Client: The target is a DUF4178 domain-containing protein.

Target sequence: MRYKIGDQVKVRRDLVVGRDYNGYTFLSEMEKCRGKILFVFDYIEGGYKLTNAPITWTEEMFETLDVKGLNSLENGMTCELRDGVICKLLENGYGTYFLHKNGILSTDLDEEYYDDLTSRSDSDNDIMKISVSDNPFDFTHGAIIWEREEAVEMTLDEIEEALGYKVKIVGS

Starting binder: GSVTLVKRKLNQLEPGTEVTAILDVDGVIAPYRALVVEYEDGKYTVAYEKDGVLHLDPDLPDDTEVIVEQ

The predicted pose of the binder on its target:
């Protein structure tokens, strides 16, 4: 199985009711899940069971989660910025915004971020973590679906303490 | 303690206050759980919940009445 229990998957938006996807049919009860990010919680022969979703899913029904720019994110996702601020991403036909816990809506963000979700103007605003929550009124993380990987600066002593044995850095 | 529900104008509430808003969504008028949102320095709307997702309402008058716990 490509995905493990606890993995997150994004359901394709282009699924067609009645069409076979790798031995399982996409049914009308499953339509509401198009474009949603859900968790794998169990396996069934050749397929997956997802949280808060009916029936059986196959990997052919999923897309690779590929975060490129704010437009690739779904409305209502929880974002944590580098400075620790947690906000909700909201889109409408006019723009993309962060809603803050204090109820203040940002200005339109469409020109504020690079495709890698770093801020064009202030690294404190770089998006560091993205999650999906079942309670949209909580400004706390749900299941993490994306997290920025950055090198951690450590001294050699700190590395050895974390590893539990001595190391040498060698050139190649 | 009892809970009292009152009507308040949107622009008289603190941003982030949870309210019930009576909204016309796709031609259907219904009550929605929502948050008061302030934008553009002094304009007001709501972010309402439908099917587990927040939506921003772009066109509410700033003085729309909403229902709030007192």
């Amino acid at each position: 199985m490509r995905y493990k229990i606890g993995d997150q998957v994004k359901v394709r938006r282009d699924l067609v009711v009645g069409r076979d996807y790798n031995g399982y049919t996409f049914l009308s009860e499953m339509e509401k899940c198009r474009g949603k990010i859900l968790f794998v919680f169990d396996y069934i022969e050749g397929g997956y069971k997802l949280t808060n979703a009916p029936i059986t899913w196959t990997e052919e029904m999923f897309e690779t989660l590929d975060v490129k720019g704010l437009n690739s994110l779904e409305n209502g996702m929880t974002c944590e910025l580098r400075d620790g601020v947690i906000c909700k991403l909201l889109e409408n036909g006019y723009g993309t915004y962060f809603l803050h816990k204090n109820g203040i809506l940002s200005t339109d963000l469409d020109e504020e971020y690079y495709d890698d979700l770093t801020s064009r103007s202030d690294s404190d605003n770089d998006i560091m973590k993205i999650s999906v929550s079942d309670n949209p009124f909580d400004f706390t993380h749900g299941a993490i679906i994306w997290e920025r990987e950055e090198a951690v600066e450590m001294t050699l002593d700190e590395i050895e303490e974390a590893l539990g044995y001595k190391v040498k850095i060698v050139g190649s | 303690g009892s809970v009292t529900l009152v009507k308040r104008k949107l622009n008289q509430l603190e941003p982030g206050t949870e309210v019930t808003a009576i909204l016309d969504v796709d031609g259907v008028i219904a009550p929605y759980r929502a948050l008061v949102v302030e934008y553009e320095d002094g304009k007001y709307t709501v972010a309402y919940e439908k099917d587990g997702v927040l939506h921003l309402d772009p066109d509410l008058p700033d003085d729309t009445e909403v229902i709030v716990e007192q």

Consultant: All structures and binding outcomes here are computed, not measured.

Client: What does the first round, p.Ala21Val/p.Glu38Tyr/p.Val53Glu, do to the binder?

Consultant: The predicted effect is positive, making this the running best. Binder Tyr38, like the glutamate, touches target Ile104 and forms backbone hydrogen bonds with Gly103 and Leu105. In the binder, position 21 stays off the interface, Glu53 only grazes target Asn75 where valine rested against it, and Tyr39 gains a hydrogen bond to target Asn92. That bond may help, but no single change can be credited.

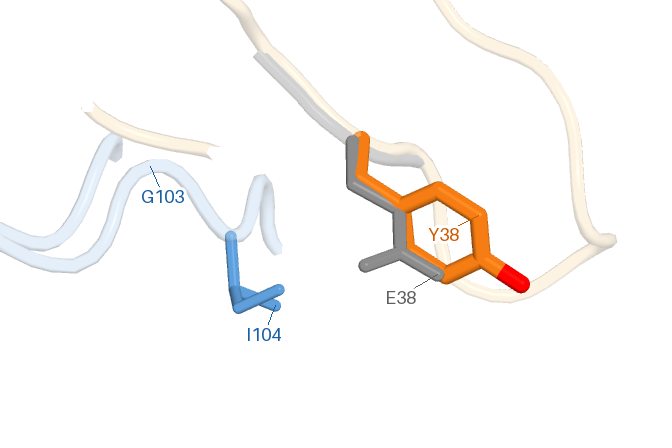
Binder p.Glu38Tyr, old side chain gray and new orange, with target Gly103 and Ile104 in blue. Throughout, dashed lines are the polar contacts of just the one model drawn; the text counts only contacts that most of the models share.

Client: Building on that, what about p.Pro15Ile/p.Arg33His/p.Leu54Asn?

Consultant: Strongly negative, with no reliable binding arrangement predicted. In the running best, Pro15 meets target Gly103 and Ile104, Arg33 meets target Phe137, and Leu54 lies against target Pro136 and Phe137. Polar asparagine plausibly suits that greasy patch poorly.

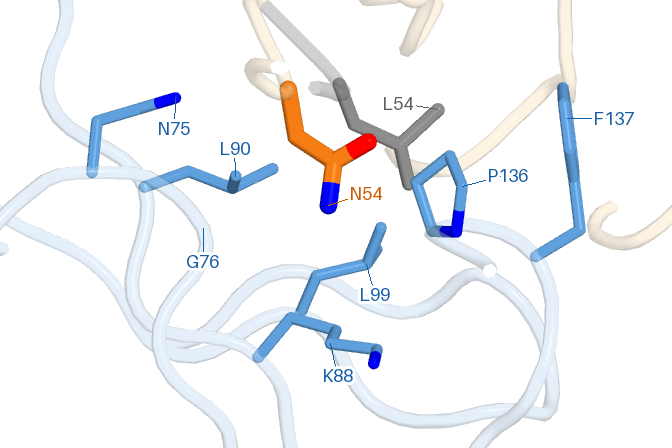
Binder p.Leu54Asn, overlaid on the earlier pose, with target Asn75, Pro136 and Phe137.

Client: And p.Gly16Leu/p.Val37Ile/p.Glu40Ser/p.Leu56Phe?

Consultant: The prediction is sharply negative. Binder Ile37 and Phe56 keep their predecessors' partners, Leu16 reaches target Phe139, and Ser40 trades target Thr107 for a backbone bond with Leu105. However, binder Pro15 loses target Ile104, and binder Tyr39 loses its hydrogen bond. The bulkier side chains may shift the fit.

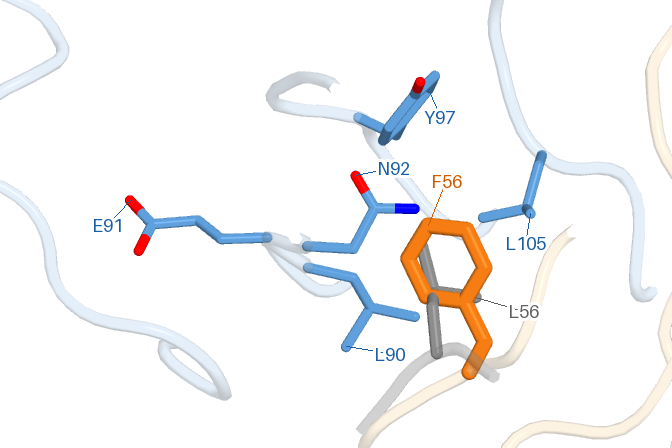
Binder p.Leu56Phe with target Leu90, Tyr97 and Leu105.

Client: How does p.Glu40Leu/p.Glu49Phe/p.Leu56Gln fare?

Consultant: It has a large negative predicted effect, and the binder's placement becomes uncertain. Previously, its Glu40 touches target Thr107, its Glu49 target Phe137, and its Leu56 target Leu90, Asn92, Tyr97 and Leu105. Burying glutamine's amide in that largely hydrophobic site could be costly.

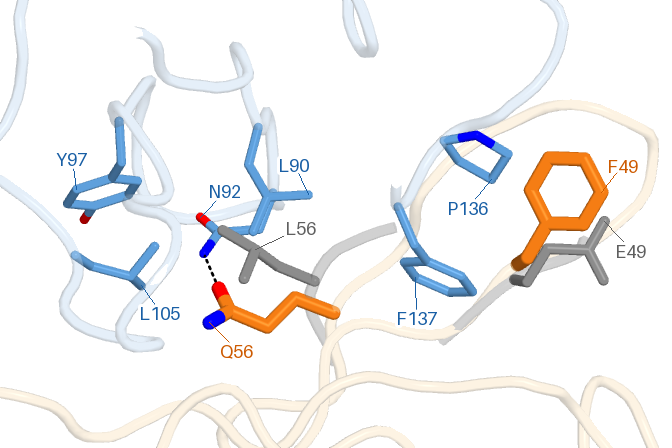
Binder p.Leu56Gln/p.Glu49Phe with target Leu90, Tyr97 and Phe137.

Client: What about p.Arg33Met/p.Tyr39Ser/p.Leu56Phe/p.Pro58Met?

Consultant: The modelled effect is strongly negative. Binder Met33 still meets target Phe137, and binder Phe56 occupies the leucine's site. But binder Ser39 lacks tyrosine's reach, losing the bond to target Asn92 and contact with Tyr97, while the binder's loop lets go of target Tyr94 at position 58. Either loss might contribute.

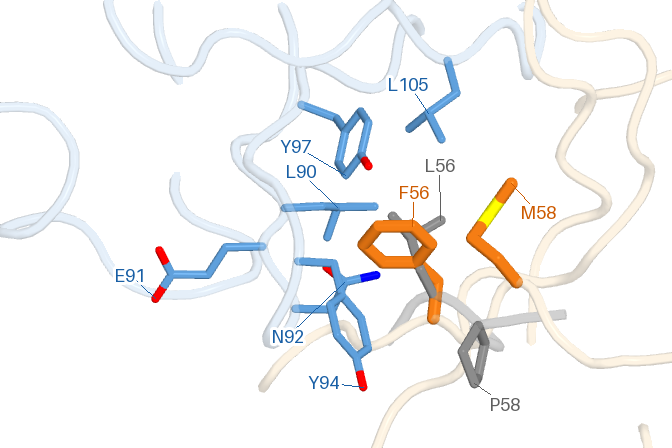
Binder p.Leu56Phe/p.Pro58Met with target Asn92, Tyr94 and Tyr97.

Client: What comes of p.Leu35Phe/p.Val36Lys/p.Glu49Val/p.Leu54Pro?

Consultant: A heavily negative prediction. Binder Phe35, Val49 and Pro54 keep target Phe137 and add neighbours, while binder Lys36 stays peripheral. Yet the binder's Pro15 loses target Ile104, its Arg33 loses target Phe137, and its Tyr39 bond disappears. The new contacts apparently fail to compensate, and proline may also strain its strand.

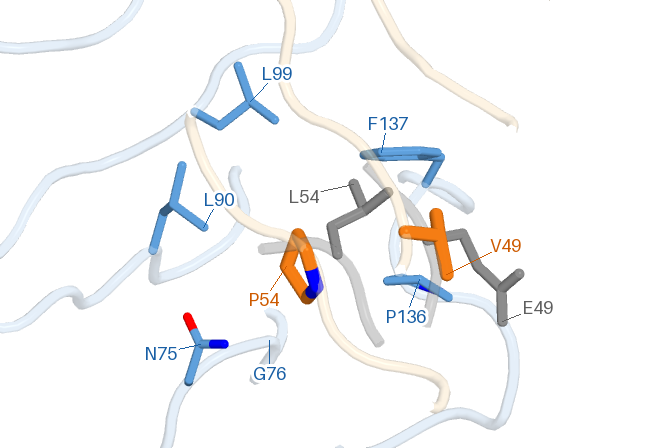
Binder p.Leu54Pro/p.Glu49Val with target Asn75, Pro136 and Phe137.

Client: And p.Pro15Val/p.Leu54Asp/p.Leu56Ile?

Consultant: Very negative, without a dependable predicted complex. Binder Asp54 would put a charge where leucine covers target Pro136 and Phe137. Binder Ile56 stays hydrophobic but branches nearer the backbone, which may fit less well.

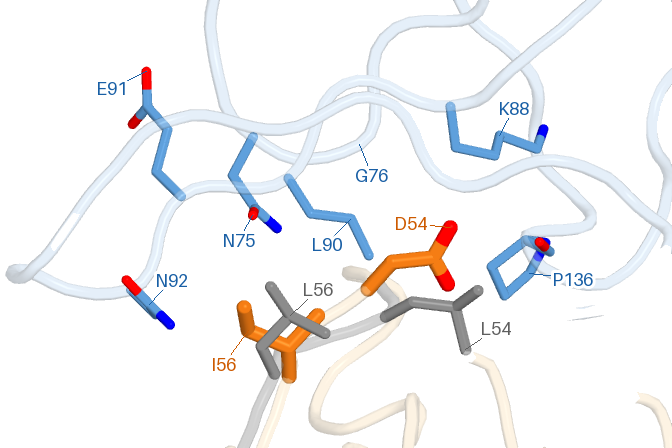
Binder p.Leu56Ile/p.Leu54Asp, overlaid on the earlier pose, with target Asn75, Leu90 and Pro136.

Client: How about p.Val36His/p.Tyr38Phe/p.Ala47Ile/p.Gly52Trp?

Consultant: The computed effect is strongly negative, and no trustworthy placement emerges. In the running best, Val36 skims target Gly103, Ala47 target Leu90 and Leu99, and Gly52 target Pro136. Larger residues could crowd these margins or disturb the fold. Binder Phe38 sheds only a hydroxyl, though its role cannot be separated.

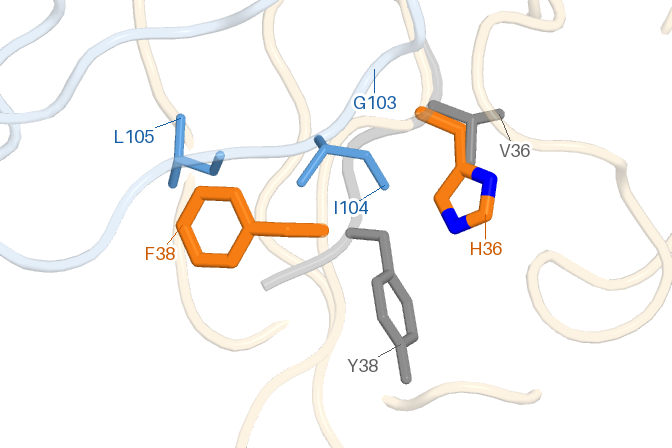
Binder p.Tyr38Phe/p.Val36His, overlaid on the earlier pose, with target Gly103, Ile104 and Leu105.

Client: What does p.Pro15Val/p.Gly16Met/p.Tyr39Phe/p.Glu49Asp give?

Consultant: A large negative effect is predicted. Binder Met16 gains target Phe139 and binder Asp49 gains target Pro136, but binder Val15 loses target Ile104. Binder Phe39 still lies against target Tyr97 and Leu105, yet has no hydroxyl to bond with Asn92. This again suggests that the bond matters.

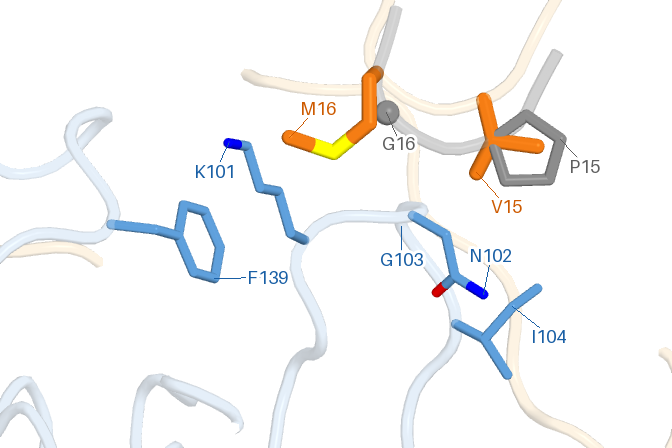
Binder p.Gly16Met/p.Pro15Val with target Gly103, Ile104 and Phe139.

Client: And p.Glu40Met/p.Gly52Asp/p.Leu54Gln?

Consultant: The prediction is steeply negative, leaving the binding arrangement unresolved. Binder Glu40, which meets target Thr107, is replaced, a binder loop loses its flexible glycine, and a polar side chain again replaces the leucine beside target Pro136 and Phe137. Any of these could be responsible.

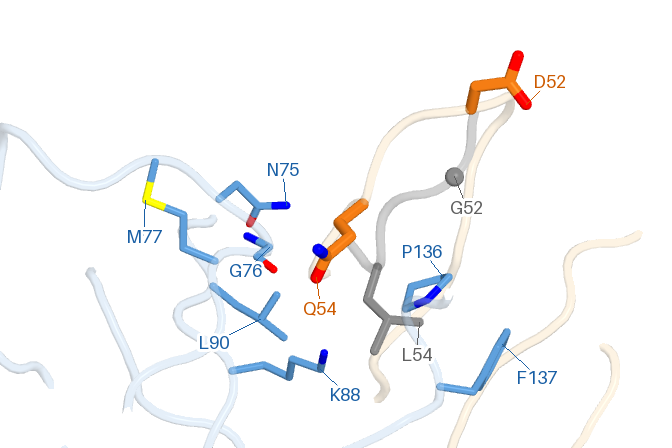
Binder p.Leu54Gln/p.Gly52Asp, overlaid on the earlier pose, with target Asn75, Pro136 and Phe137.

Client: What about p.Lys7Leu/p.Tyr38Arg/p.His55Gln?

Consultant: The predicted effect is positive, so these join the first round's changes in the running best. Binder Arg38 keeps the backbone bonds and the contact with target Ile104, as glutamate and tyrosine do. Binder position 7 remains off the interface, and 55 still just brushes target Asn75. Binder Glu49 picks up target Pro136, but the contacts do not clearly explain the gain.

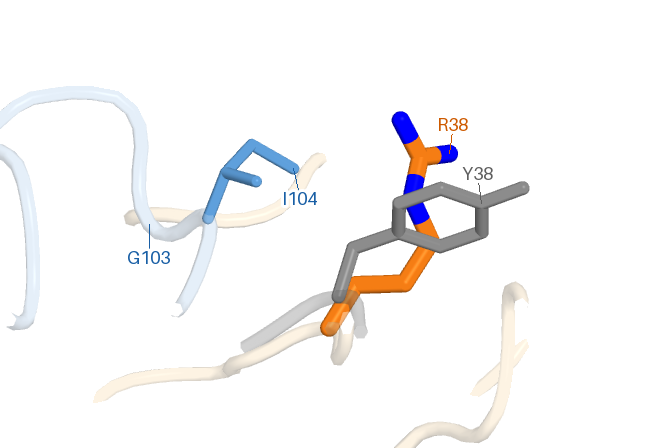
Binder p.Tyr38Arg with target Gly103 and Ile104.

Client: How does p.Ser2Lys/p.Val6Tyr/p.Ile29Thr compare with that?

Consultant: Its predicted effect is negative, so the running best stands. None of these binder positions steadily touches the target before or after, so contacts offer no explanation.

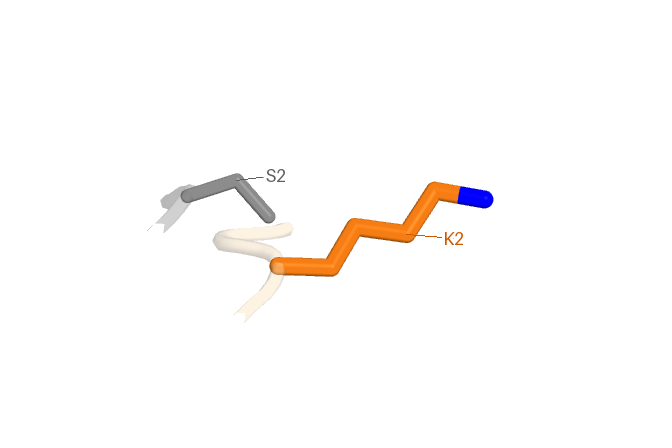
Binder p.Ser2Lys, with the old binder overlaid on the new pose and no target residue nearby.

Client: And p.Arg33Pro/p.Glu49Leu/p.Leu56Ile?

Consultant: Strongly negative, with no convincing complex predicted. Binder Arg33 and Glu49 both touch target Phe137 beforehand. Proline removes a backbone hydrogen-bond donor and may disrupt the strand, while isoleucine may not reproduce leucine's fit against target Leu90, Tyr97 and Leu105.

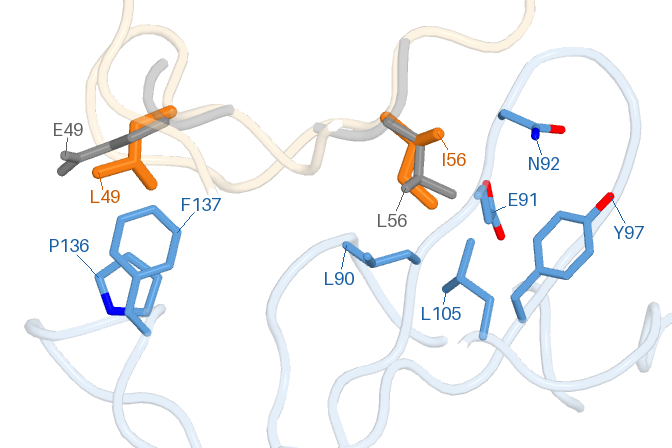
Binder p.Leu56Ile/p.Glu49Leu with target Leu90, Tyr97 and Phe137.

Client: What happens with p.Arg38Ser/p.Glu40Phe/p.Ala47Met/p.Gly52Glu?

Consultant: The modelled effect is very negative, and the binder cannot be placed reliably. Its Ser38 would offer target Ile104 less surface than arginine, and its Phe40 would bring a ring beside polar target Thr107. Enlarging binder Ala47 and Gly52 is also suspect again.

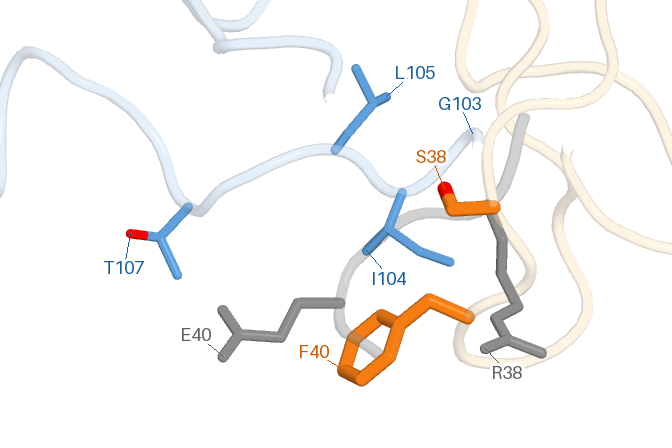
Binder p.Arg38Ser/p.Glu40Phe, overlaid on the earlier pose, with target Ile104 and Thr107.

Client: And p.Val25Ile/p.Tyr32His/p.Lys43Thr/p.Lys50Tyr?

Consultant: A positive effect is predicted, and this becomes the running best. These binder strand positions have no stable target contact in either form, and binder Glu49 loses target Pro136. The contacts leave the gain unexplained, though an effect on the binder's own fold is possible.

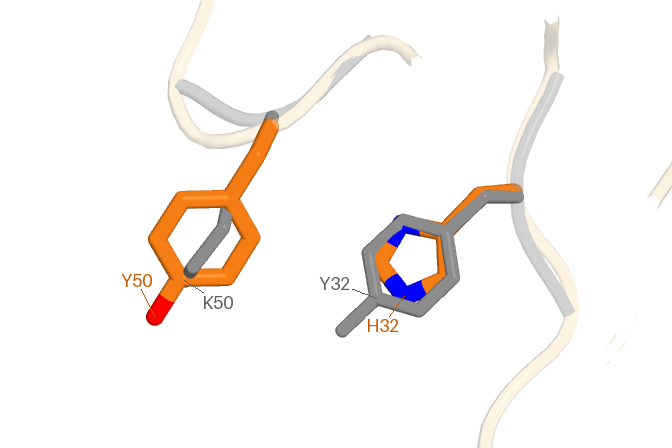
Binder p.Lys50Tyr/p.Tyr32His, with the old binder overlaid on the new pose and no target residue nearby.

Client: Which design is best overall?

Consultant: That one, combining rounds one, eleven and fifteen. Against the start, the predicted effect is strongly positive, and the interface is modelled with confidence.

Final binder: GSVTLVLRKLNQLEPGTEVTVILDIDGVIAPHRALVVRYEDGTYTVAYEYDGELQLDPDLPDDTEVIVEQ

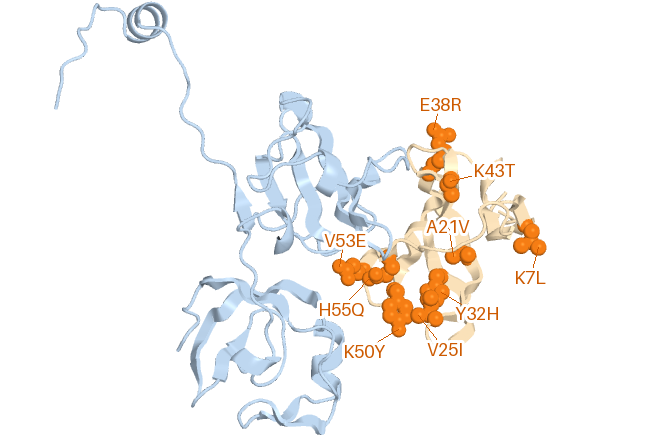
The final complex, with the target pale blue, the binder pale orange and side chains differing from the start as orange spheres.

Client: So what does this target want from a binder?

Consultant: The predictions favor a binder strand whose backbone at position 38 bonds to target Gly103 and Leu105, with a long side chain such as arginine against target Ile104. Around it, they favor the binder's Pro15 against target Gly103 and Ile104, its Val37 against target Leu99 and Leu105, and its Tyr39, offering a ring to target Tyr97 and a hydrogen bond to Asn92.

They also favor binder leucines at 54, against target Pro136 and Phe137, and at 56, against target Leu90, Tyr97 and Leu105. Binder Arg33, Leu35 and Glu49 gather around target Phe137. At the edges, binder Glu53 hydrogen-bonds to target Asn75, and binder Pro58 and Asp59 engage target Tyr94.

In the binder, they disfavor polar residues or proline at 54, even hydrophobic replacements at 56, losing tyrosine at 39, and added bulk at 47 and 52. Because every round combines changes, these remain inferences. The predicted gains all come with the central contacts preserved, whereas new contacts made at their expense accompany large predicted losses.